# Designing an antibody Fv against the chaperone NapD

The target is the chaperone NapD from Psychromonas: MQQAELHISSLIVHMRPHKSESIKKSINAFCGAEVVSISEQGKGIVLLESSHQREIMEVIDNINDLDGVLNTGLVYHEFEKIEYEEEKSPESKEII

The starting Fv, numbered sequentially along each chain: VH: QVQLQESGPGLVKPSETLSLTCTVSGFSIDFLQIHWVRQAPGKGLEWLGVIDSSGWTVYNTPFTSRLTISVDTSKNQFSLKLSSVTAADTAVYYCARRRLSYLDHWGQGTLVTVSS VL: EIVLTQSPDFQSVTPKEKVTITCRASQSVLSGVHWYQQKPDQSPKLLIKHAPILESGIPSRFSGSGSGTDFTLTINSLEAEDAATYYCQQLYNQRITFGQGTKLEIK

Modelled complex:
């Protein structure tokens, strides 16, 4: 595979306000996740980034399972294809 | 413009406390994590710990008894204190900003030498 | 603690060669390995994130791959300015570990 994809998602996490510190710490412990803000009412904005969409979905599932998380909503999802130069090994050279 | 800058004394005597400051600018410290990393001369990178803007910390296990990381939000400053230093604590000390699971911006580093 | 083991520790390389550096994690970190380049007397610089994703402004001769426990950094056609020490990094449970580093020198 000579291509890689960058997947970026913004997630709204609705949480019990008194649990917000523990939820923030748990989310920030996941790979490719970062809490951007949490309102006083318990509305959190979470940034997710990975090279695989399934890893983002796995993190979202883990966030949904946290104690005090009421629901999550995907606000934005984007991916970018990133092309690399092909490897030029002796075995892969065209002999024409 | 995102900037982090470490500062502190260049020389610390054995058994004393090493104190450093990281001043941040160009971004909000709300929900920010600052990581401290050091590098002994000719050696690799060693993670020391992390602090967020609320003052919550995690320390690397070997340093839990000697390390204190703190924040002064009114000054946009993060501080590191390492007590009971020896020559093994001679290193360049960096502060760095977390983005997601990586460190996207690093300070220039400050050398601290532990010597009599 | 998740241990990252790099290979090789040191490599002397010729310009234009392809260079491959490996990083092995002691347990799965999914795609969560990131690579830094550190030139002498400089701070580390983020090079690659999330295993294969180049940071903005990094030349396309750099590439990364891997998932789970085995990761690679490749320099397709080495340039003299690529002489540096390279570190892999992961973050798990708020804790960061680095590989021990791989130093590349030009022959």
């Amino acid at each position: 595979m000579q291509q890689a994809e960058l997947h970026i998602s913004s997630l709204i996490v609705h949480m019990r306000p008194h649990k917000s510190e523990s939820i923030k710490k748990s989310i920030n412990a996941f790979c490719g996740a970062e809490v951007v803000s949490i309102s006083e009412q318990g509305k959190g904005i979470v940034l997710l980034e990975s090279s695989h969409q399934r890893e983002i979905m796995e993190v979202i599932d883990n966030i949904n399972d946290l104690d005090g998380v009421l629901n999550t909503g995907l606000v934005y999802h984007e991916f970018e294809k990133i092309e690399y130069e092909e490897e030029k090994s002796p075995e892969s050279k065209e002999i024409i | 413009q995102v900037q982090l800058q470490e500062s502190g004394p260049g020389l610390v005597k054995p058994s004393e406390t090493l104190s450093l400051t990281c001043t941040v600018s160009g971004f909000s410290i709300d929900f920010l994590q600052i990581h401290w990393v050091r590098q002994a001369p000719g050696k690799g990178l060693e993670w020391l710990g992390v602090i967020d803007s609320s003052g919550w910390t995690v320390y690397n296990t070997p340093f839990t008894s000697r390390l204190t990381i703190s924040v002064d939000t009114s000054k946009n400053q993060f501080s590191l204190k390492l007590s009971s230093v020896t020559a093994a604590d001679t290193a360049v000390y960096y502060c760095a900003r977390r983005r997601l699971s990586y460190l996207d911006h690093w300070g220039q580093g400050t050398l601290v030498t532990v010597s009599s | 603690e998740i241990v990252l083991t790099q290979s090789p520790d040191f490599q002397s390389v010729t310009p234009k060669e392809k260079v491959t550096i490996t990083c092995r994690a002691s347990q799965s970190v999914l795609s969560g390995v990131h690579w830094y380049q550190q030139k002498p007397d400089q701070s580390p610089k983020l090079l690659i994130k999330h295993a294969p994703i180049l940071e903005s402004g990094i030349p396309s001769r750099f590439s990364g791959s891997g998932s789970g426990t085995d990761f690679t950094l490749t320099i397709n056609s080495l340039e003299a300015e690529d002489a540096a020490t390279y570190y892999c990094q992961q973050l798990y449970n708020q804790r960061i570990t680095f590989g021990q580093g791989t130093k590349l020198e030009i022959k």

Every structure and outcome here is a computed prediction, with no laboratory measurement behind it.

## Trial 1: VH D52W

Does VH D52W make the binder more or less sticky? Far less sticky, by prediction. VH Asp52, in CDR-H2, forms a salt bridge with target Lys24, despite the like charge of target Glu21 nearby. With tryptophan, the Fv has no reliable placement on the target, plausibly because a bulky, neutral ring cannot stand in for the charge pair.

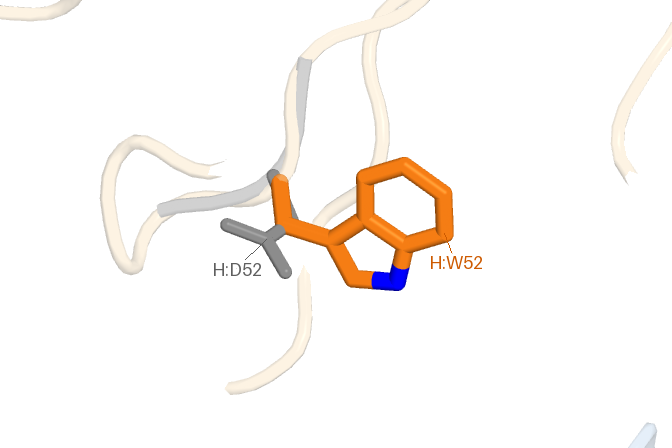
VH D52W, with the old binder overlaid on the new pose, the old side chain gray and the new one orange; target residues, blue in close-ups, are too distant to be drawn. In every panel, a dashed line is a polar contact in that particular model; only those that persist from model to model count as bonds in the text.

## Trial 2: VH L100D

Should VH L100D be kept or cut? Cut, as predicted binding worsens greatly. VH Leu100, in CDR-H3, rests against target Gly32, Ala33, Leu47, Leu48 and Glu49, and its backbone hydrogen-bonds to target Glu34. The aspartate variant yields no dependable complex. A negative charge is probably costly on this largely nonpolar patch flanked by glutamates.

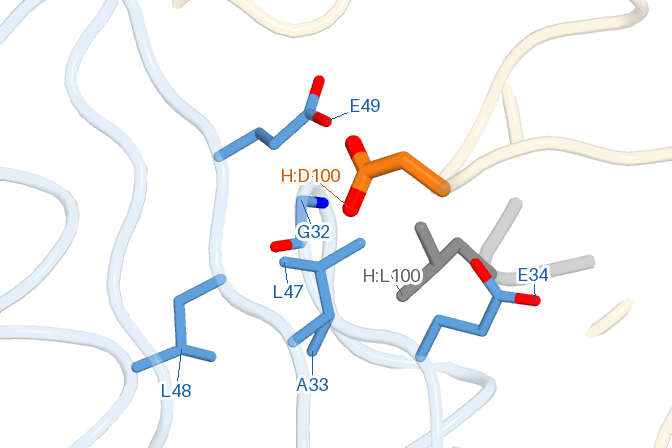
VH L100D with target Gly32, Ala33, Glu34, Leu47, Leu48 and Glu49.

## Trial 3: VL L30G and Q94N

Do VL L30G and Q94N make a better binder than the best design so far? No, a much poorer one is predicted. VL Leu30, in CDR-L1, lies against target Glu55. VL Gln94, in CDR-L3, hydrogen-bonds to the backbone of target Lys25 and contacts target Asn28 and Ala29. The variant's placement is uncertain. Asparagine may be too short for that hydrogen bond, but this trial cannot separate the replacements.

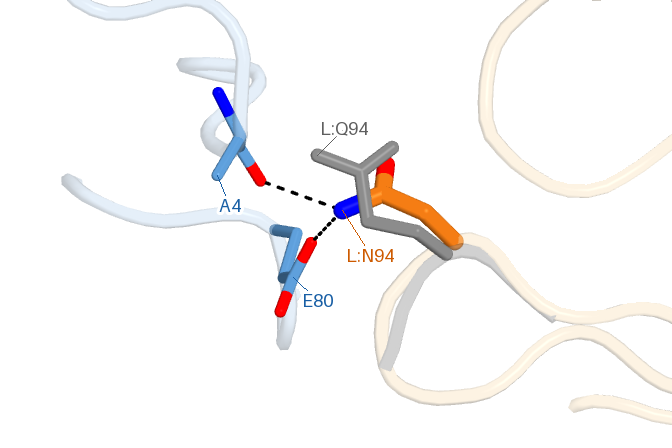
VL Q94N with target Ala4 and Glu80, the old binder overlaid on the new pose.

## Trial 4: VH Q33L, VH L100F and VL I53V

What is the verdict on VH Q33L, VH L100F and VL I53V? Favorable, with stronger predicted binding. In CDR-H1, VH Leu33 settles against target Asn28, which the glutamine only grazes. VH Phe100 keeps the leucine's contacts and adds packing against target Glu34. In CDR-L2, VL Val53 keeps target Leu6 and Ile82 but gives up target Ala4, Ser51 and a backbone hydrogen bond to Tyr84.

Elsewhere, VL Leu54 also loses its bond to target Tyr84, and VH Arg98 loses its packing on target Asn28 and its bond to the target Ala33 backbone. Fuller nonpolar packing may outweigh these losses, though no single replacement can be credited. All three are carried forward.

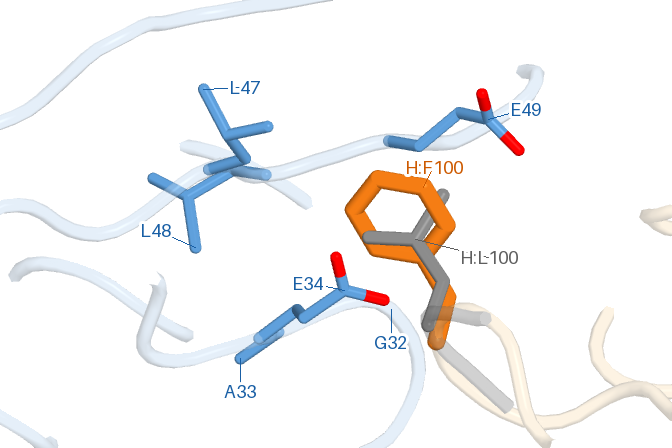
VH L100F with target Gly32, Ala33, Glu34, Leu47, Leu48 and Glu49.

## Trial 5: VH F31K

Which way does VH F31K shift affinity? Steeply downward, the prediction says. VH Phe31, in CDR-H1, covers target Lys24 and the target strand from Val35 to Ser37. Lysine offers just a hydrogen bond to the target Val36 backbone, and VH Leu33 loses its packing on target Asn28. This surface seems to need a broad ring more than a flexible, charged chain.

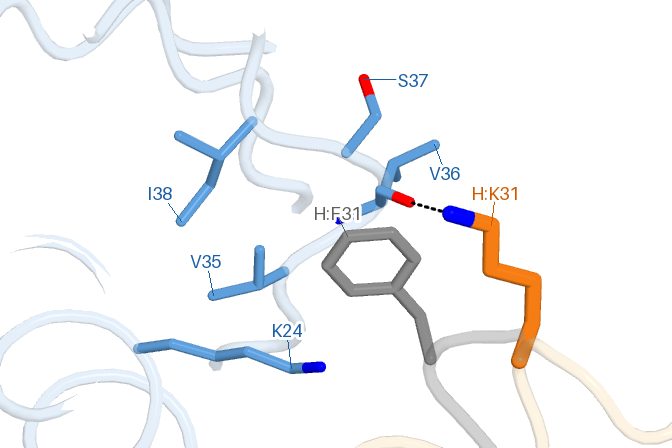
VH F31K with target Lys24 and Val35 to Ile38.

## Trial 6: VH S54D

What does VH S54D do to the interaction? It is predicted to tighten it. VH Ser54, in CDR-H2, only brushes target Glu21 and Lys24. Aspartate joins VH Asp52 in forming a salt bridge to that lysine, an attraction that apparently outweighs repulsion from the glutamate. The replacement is carried forward.

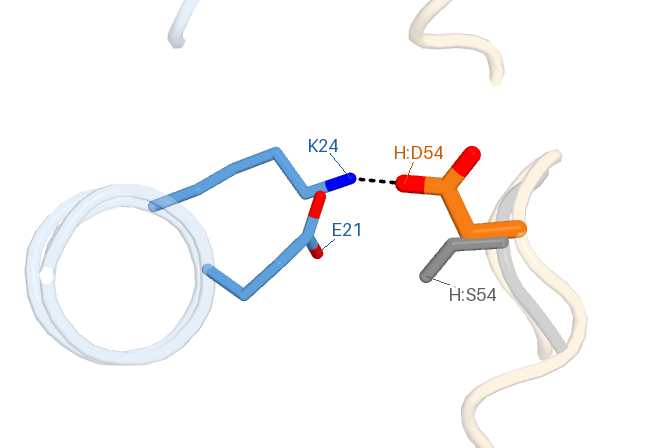
VH S54D with target Glu21 and Lys24.

## Trial 7: VL H50N

Is the VL H50N variant more or less sticky? It is predicted to be much less sticky. VL His50, in CDR-L2, hydrogen-bonds to target Glu49 and, through its backbone, to target Ser51, while lying against target Glu49 and Ser50. Asparagine keeps the bonds but loses the packing, suggesting that the fit of the histidine ring matters too.

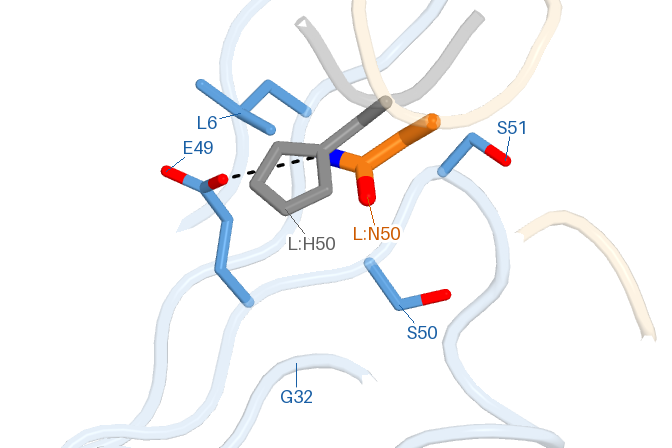
VL H50N with target Leu6, Gly32, Glu49, Ser50 and Ser51.

## Trial 8: VH R98E, VH F100Y and VL L91I

Keep or cut VH R98E, VH F100Y and VL L91I? Cut, since modelled binding falls sharply and no reliable pose emerges. Glutamate cannot donate the hydrogen bond that VH Arg98, in CDR-H3, gives the target Asn28 backbone. Tyrosine brings a hydroxyl to the largely nonpolar patch under VH Phe100. VL Leu91, in CDR-L3, scarcely reaches target Ala29, so the VH replacements are likelier causes, though neither is isolated.

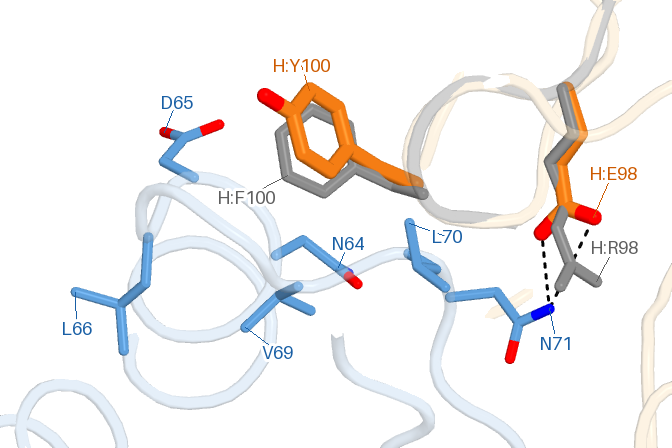
VH F100Y and R98E with target Asn64 to Leu66 and Val69 to Asn71, the old binder overlaid on the new pose.

## Trial 9: VL P52R

Does VL P52R improve on the best design so far? No, it is predicted to be a poorer binder. VL Pro52, in CDR-L2, contacts target Ala4 and Ser51, and its backbone hydrogen-bonds to target Tyr84. Arginine keeps all this and adds a bond to the target Ser51 backbone, so the contacts do not explain the decline. Proline's rigidity may help shape the loop.

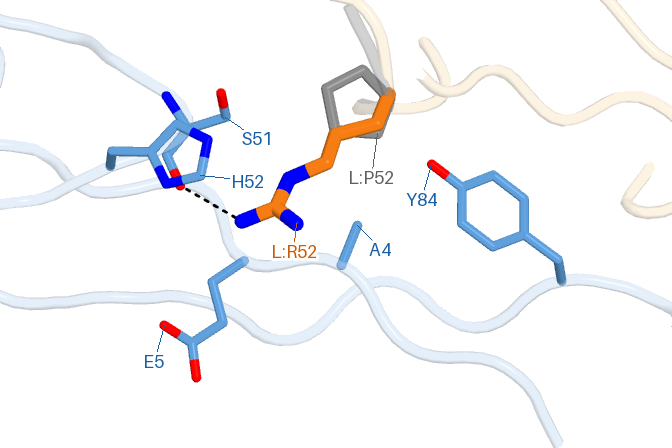
VL P52R with target Ala4, Glu5, Ser51, His52 and Tyr84.

## Trial 10: VH F100M, VH Y102D and VL S31D

What is the verdict on VH F100M, VH Y102D and VL S31D? Unfavorable, with far weaker predicted binding and no trustworthy pose. VH Tyr102, in CDR-H3, leans on target Glu49 and hydrogen-bonds to it. VL Ser31, in CDR-L1, hydrogen-bonds to target Ser51, His52 and Glu55. Each new aspartate would face a glutamate, and methionine removes the ring at VH position 100. Any of these could contribute.

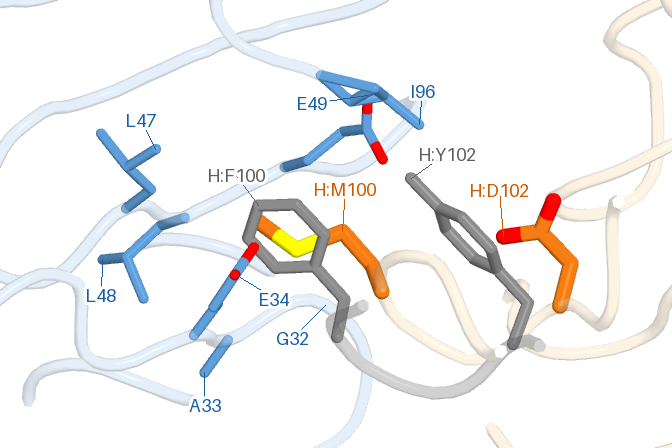
VH F100M and Y102D with target Gly32 to Glu34, Leu47 to Glu49 and Ile96.

## Trial 11: VH F31I and S101N

In which direction do VH F31I and S101N move affinity? It is expected to drop. VH Phe31 spans target Lys24 and Val35 to Ile38, whereas isoleucine only grazes target Val36. In CDR-H3, VH Ser101 skims target Cys31 and Gly32, while asparagine presses against that cysteine and hydrogen-bonds to the backbone of target Phe30 and Gly32. VH Tyr102 also loses its packing on target Glu49. The gains seem too small to repay the lost packing.

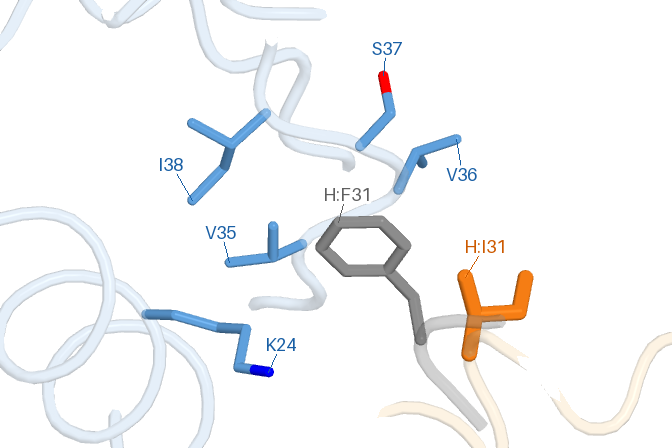
VH F31I with target Lys24 and Val35 to Ile38.

## Trial 12: VH R98A, VH Y102H and VL L54W

What do VH R98A, VH Y102H and VL L54W do to the interaction? They loosen it greatly in the prediction, leaving the pose unresolved. Alanine removes the side chain that bonds to the target Asn28 backbone, and histidine may not reach target Glu49 as tyrosine does. Tryptophan adds bulk where VL Leu54, in CDR-L2, meets target Tyr84. Their separate effects are unknown.

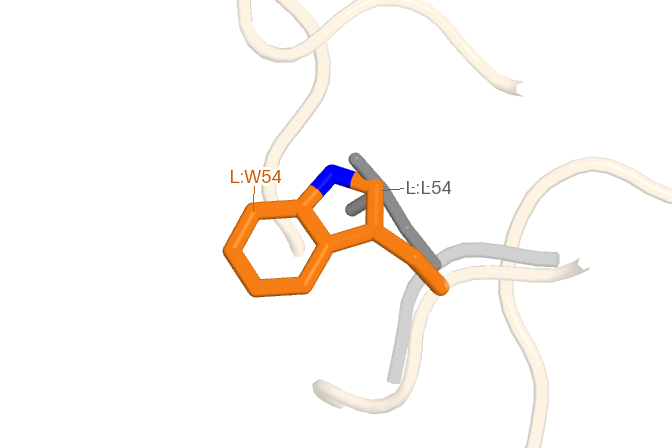
VL L54W, with the old binder overlaid on the new pose and no target residue near enough to draw.

## Trial 13: VH F31M and S101M

How does stickiness change with VH F31M and S101M? The modelled binder is far less sticky. VH Met31 keeps target Lys24 and Ser37 but lets go of Val35, Val36 and Ile38. VH Met101 gains packing against target Phe30 and Cys31. Packing also disappears between VH Tyr102 and target Glu49, and between VL Ser60 and target Glu85. Again, extra contact at VH position 101 appears not to compensate for the missing ring.

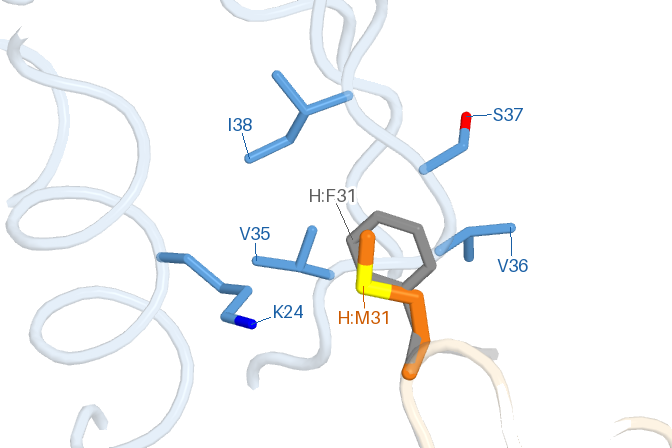
VH F31M with target Lys24 and Val35 to Ile38.

## Trial 14: VH R98H and VL L54H

Should VH R98H and VL L54H stay or go? They go, because predicted binding worsens. VH His98 loses arginine's bond to the target Asn28 backbone and only brushes target Glu34. VL His54 rests on target Ile82 instead of Tyr84, and VL Gln94 loses its bond to the target Lys25 backbone. A weaker hold on the helix bearing target Lys25 and Asn28 may be responsible.

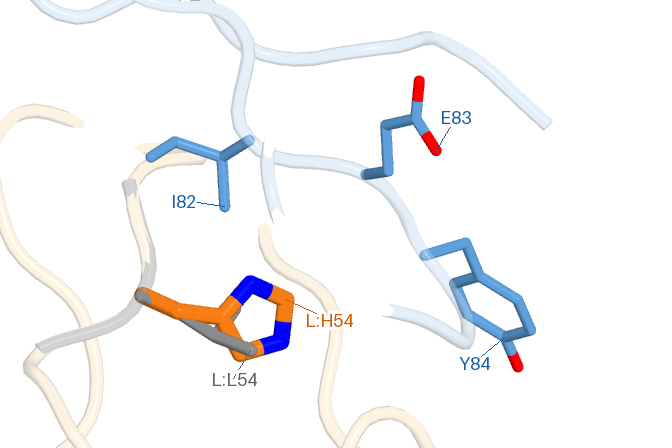
VL L54H with target Ile82, Glu83 and Tyr84.

## Trial 15: VH F31K, VH F100Y and VL Q94M

Do VH F31K, VH F100Y and VL Q94M beat the best design so far? No, predicted binding is much poorer. VH Lys31 hardly reaches target Val36, and VH Tyr100 keeps phenylalanine's contacts except target Ala33. VL Met94 still meets target Asn28 and Ala29 but lacks the bond to the target Lys25 backbone. The salt bridge from VL Lys49 to target Glu49 also goes. Since VH F31K is very damaging alone, the other replacements are hard to judge.

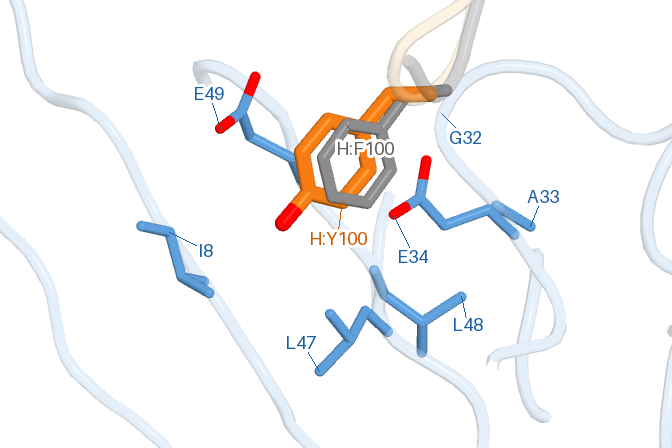
VH F100Y with target Ile8, Gly32 to Glu34 and Leu47 to Glu49.

## Trial 16: VH R99W and VL H50Y

What is the binding verdict on VH R99W and VL H50Y? Strongly unfavorable, by prediction, with no dependable placement. Tryptophan cannot form the salt bridge that VH Arg99, in CDR-H3, makes with target Glu34. Tyrosine may be too large where VL His50 fits against target Glu49 and Ser50. Either or both could account for the loss.

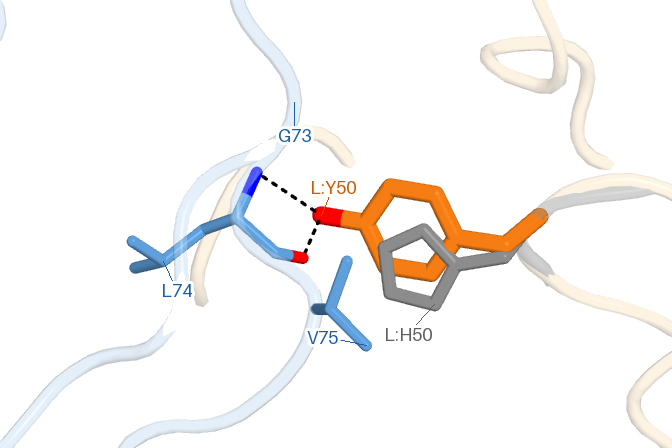
VL H50Y with target Gly73, Leu74 and Val75, the old binder overlaid on the new pose.

## Trial 17: VH Y102K and VL V53K

Where do VH Y102K and VL V53K take affinity? Far downward in the prediction, and the pose becomes uncertain. VH Lys102 could in principle pair with target Glu49, but it lacks the tyrosine's ring. VL Lys53 would put a charge against the nonpolar target Leu6 and Ile82, where valine sits. Both are plausible causes, and neither is tested alone.

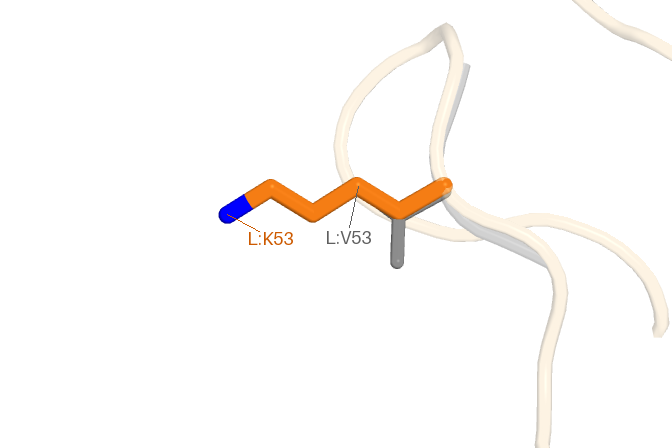
VL V53K, with the old binder overlaid on the new pose and no target residue near enough to draw.

## Trial 18: VH L32A and VL L30G

What do VH L32A and VL L30G do to the interaction? They are predicted to tighten it, and both are carried forward. VH position 32, in CDR-H1, has no lasting target contact before or after. VL Leu30 now only grazes target Glu55 and Glu58, and glycine grazes just the former. These contacts do not explain the gain, though smaller side chains may let the loops settle. The result points toward VL Q94N as the trouble in trial 3, but the surrounding design differs.

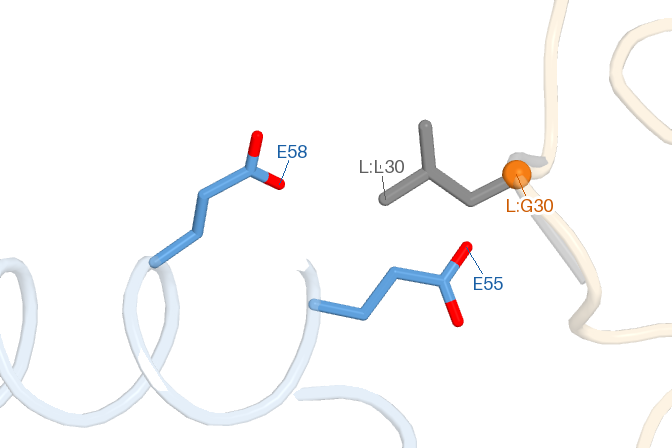
VL L30G with target Glu55 and Glu58.

## Which design comes out best?

The design from trial 18 does, with far better predicted binding than the start. It carries VH L32A, Q33L, S54D and L100F, plus VL L30G and I53V.

Its sequence: VH: QVQLQESGPGLVKPSETLSLTCTVSGFSIDFALIHWVRQAPGKGLEWLGVIDSDGWTVYNTPFTSRLTISVDTSKNQFSLKLSSVTAADTAVYYCARRRFSYLDHWGQGTLVTVSS VL: EIVLTQSPDFQSVTPKEKVTITCRASQSVGSGVHWYQQKPDQSPKLLIKHAPVLESGIPSRFSGSGSGTDFTLTINSLEAEDAATYYCQQLYNQRITFGQGTKLEIK

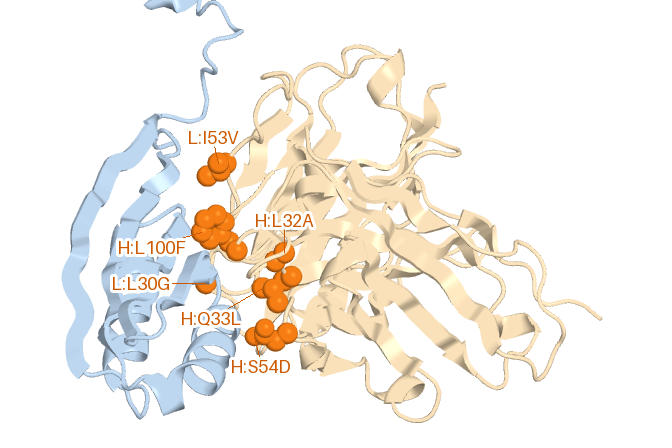
The final complex, with the target pale blue, the binder pale orange and side chains that differ from the start as orange spheres.

## What does this target want from a binder?

The predictions favor nonpolar anchors at VH positions 31 and 100. VH Phe31 covers target Lys24 and Val35 to Ile38, and every variant replacing it fares worse. VH position 100 accepts leucine or phenylalanine against target Gly32, Ala33, Leu47 and Leu48. In the best design, VH Leu33 and VL Val53 add smaller nonpolar contacts.

Around these, the predictions favor matched charges and well-placed hydrogen bonds. VH Asp52 and Asp54 pair with target Lys24, and VH Arg99 with target Glu34. Target Glu49 is held by VL Lys49 and by the hydrogen-bonding aromatic side chains of VL His50 and VH Tyr102. The long donors VH Arg98 and VL Gln94 reach the target's helical backbone, while VL Ser31 bonds to target Ser51 and Glu55. Several of these preferences rest only on combined replacements.

The predictions most directly warn against lysine at VH position 31, aspartate at VH position 100, tryptophan at VH position 52 and asparagine at VL position 50. They also favor keeping VL Pro52 over arginine, a reminder that an added hydrogen bond need not make a better design.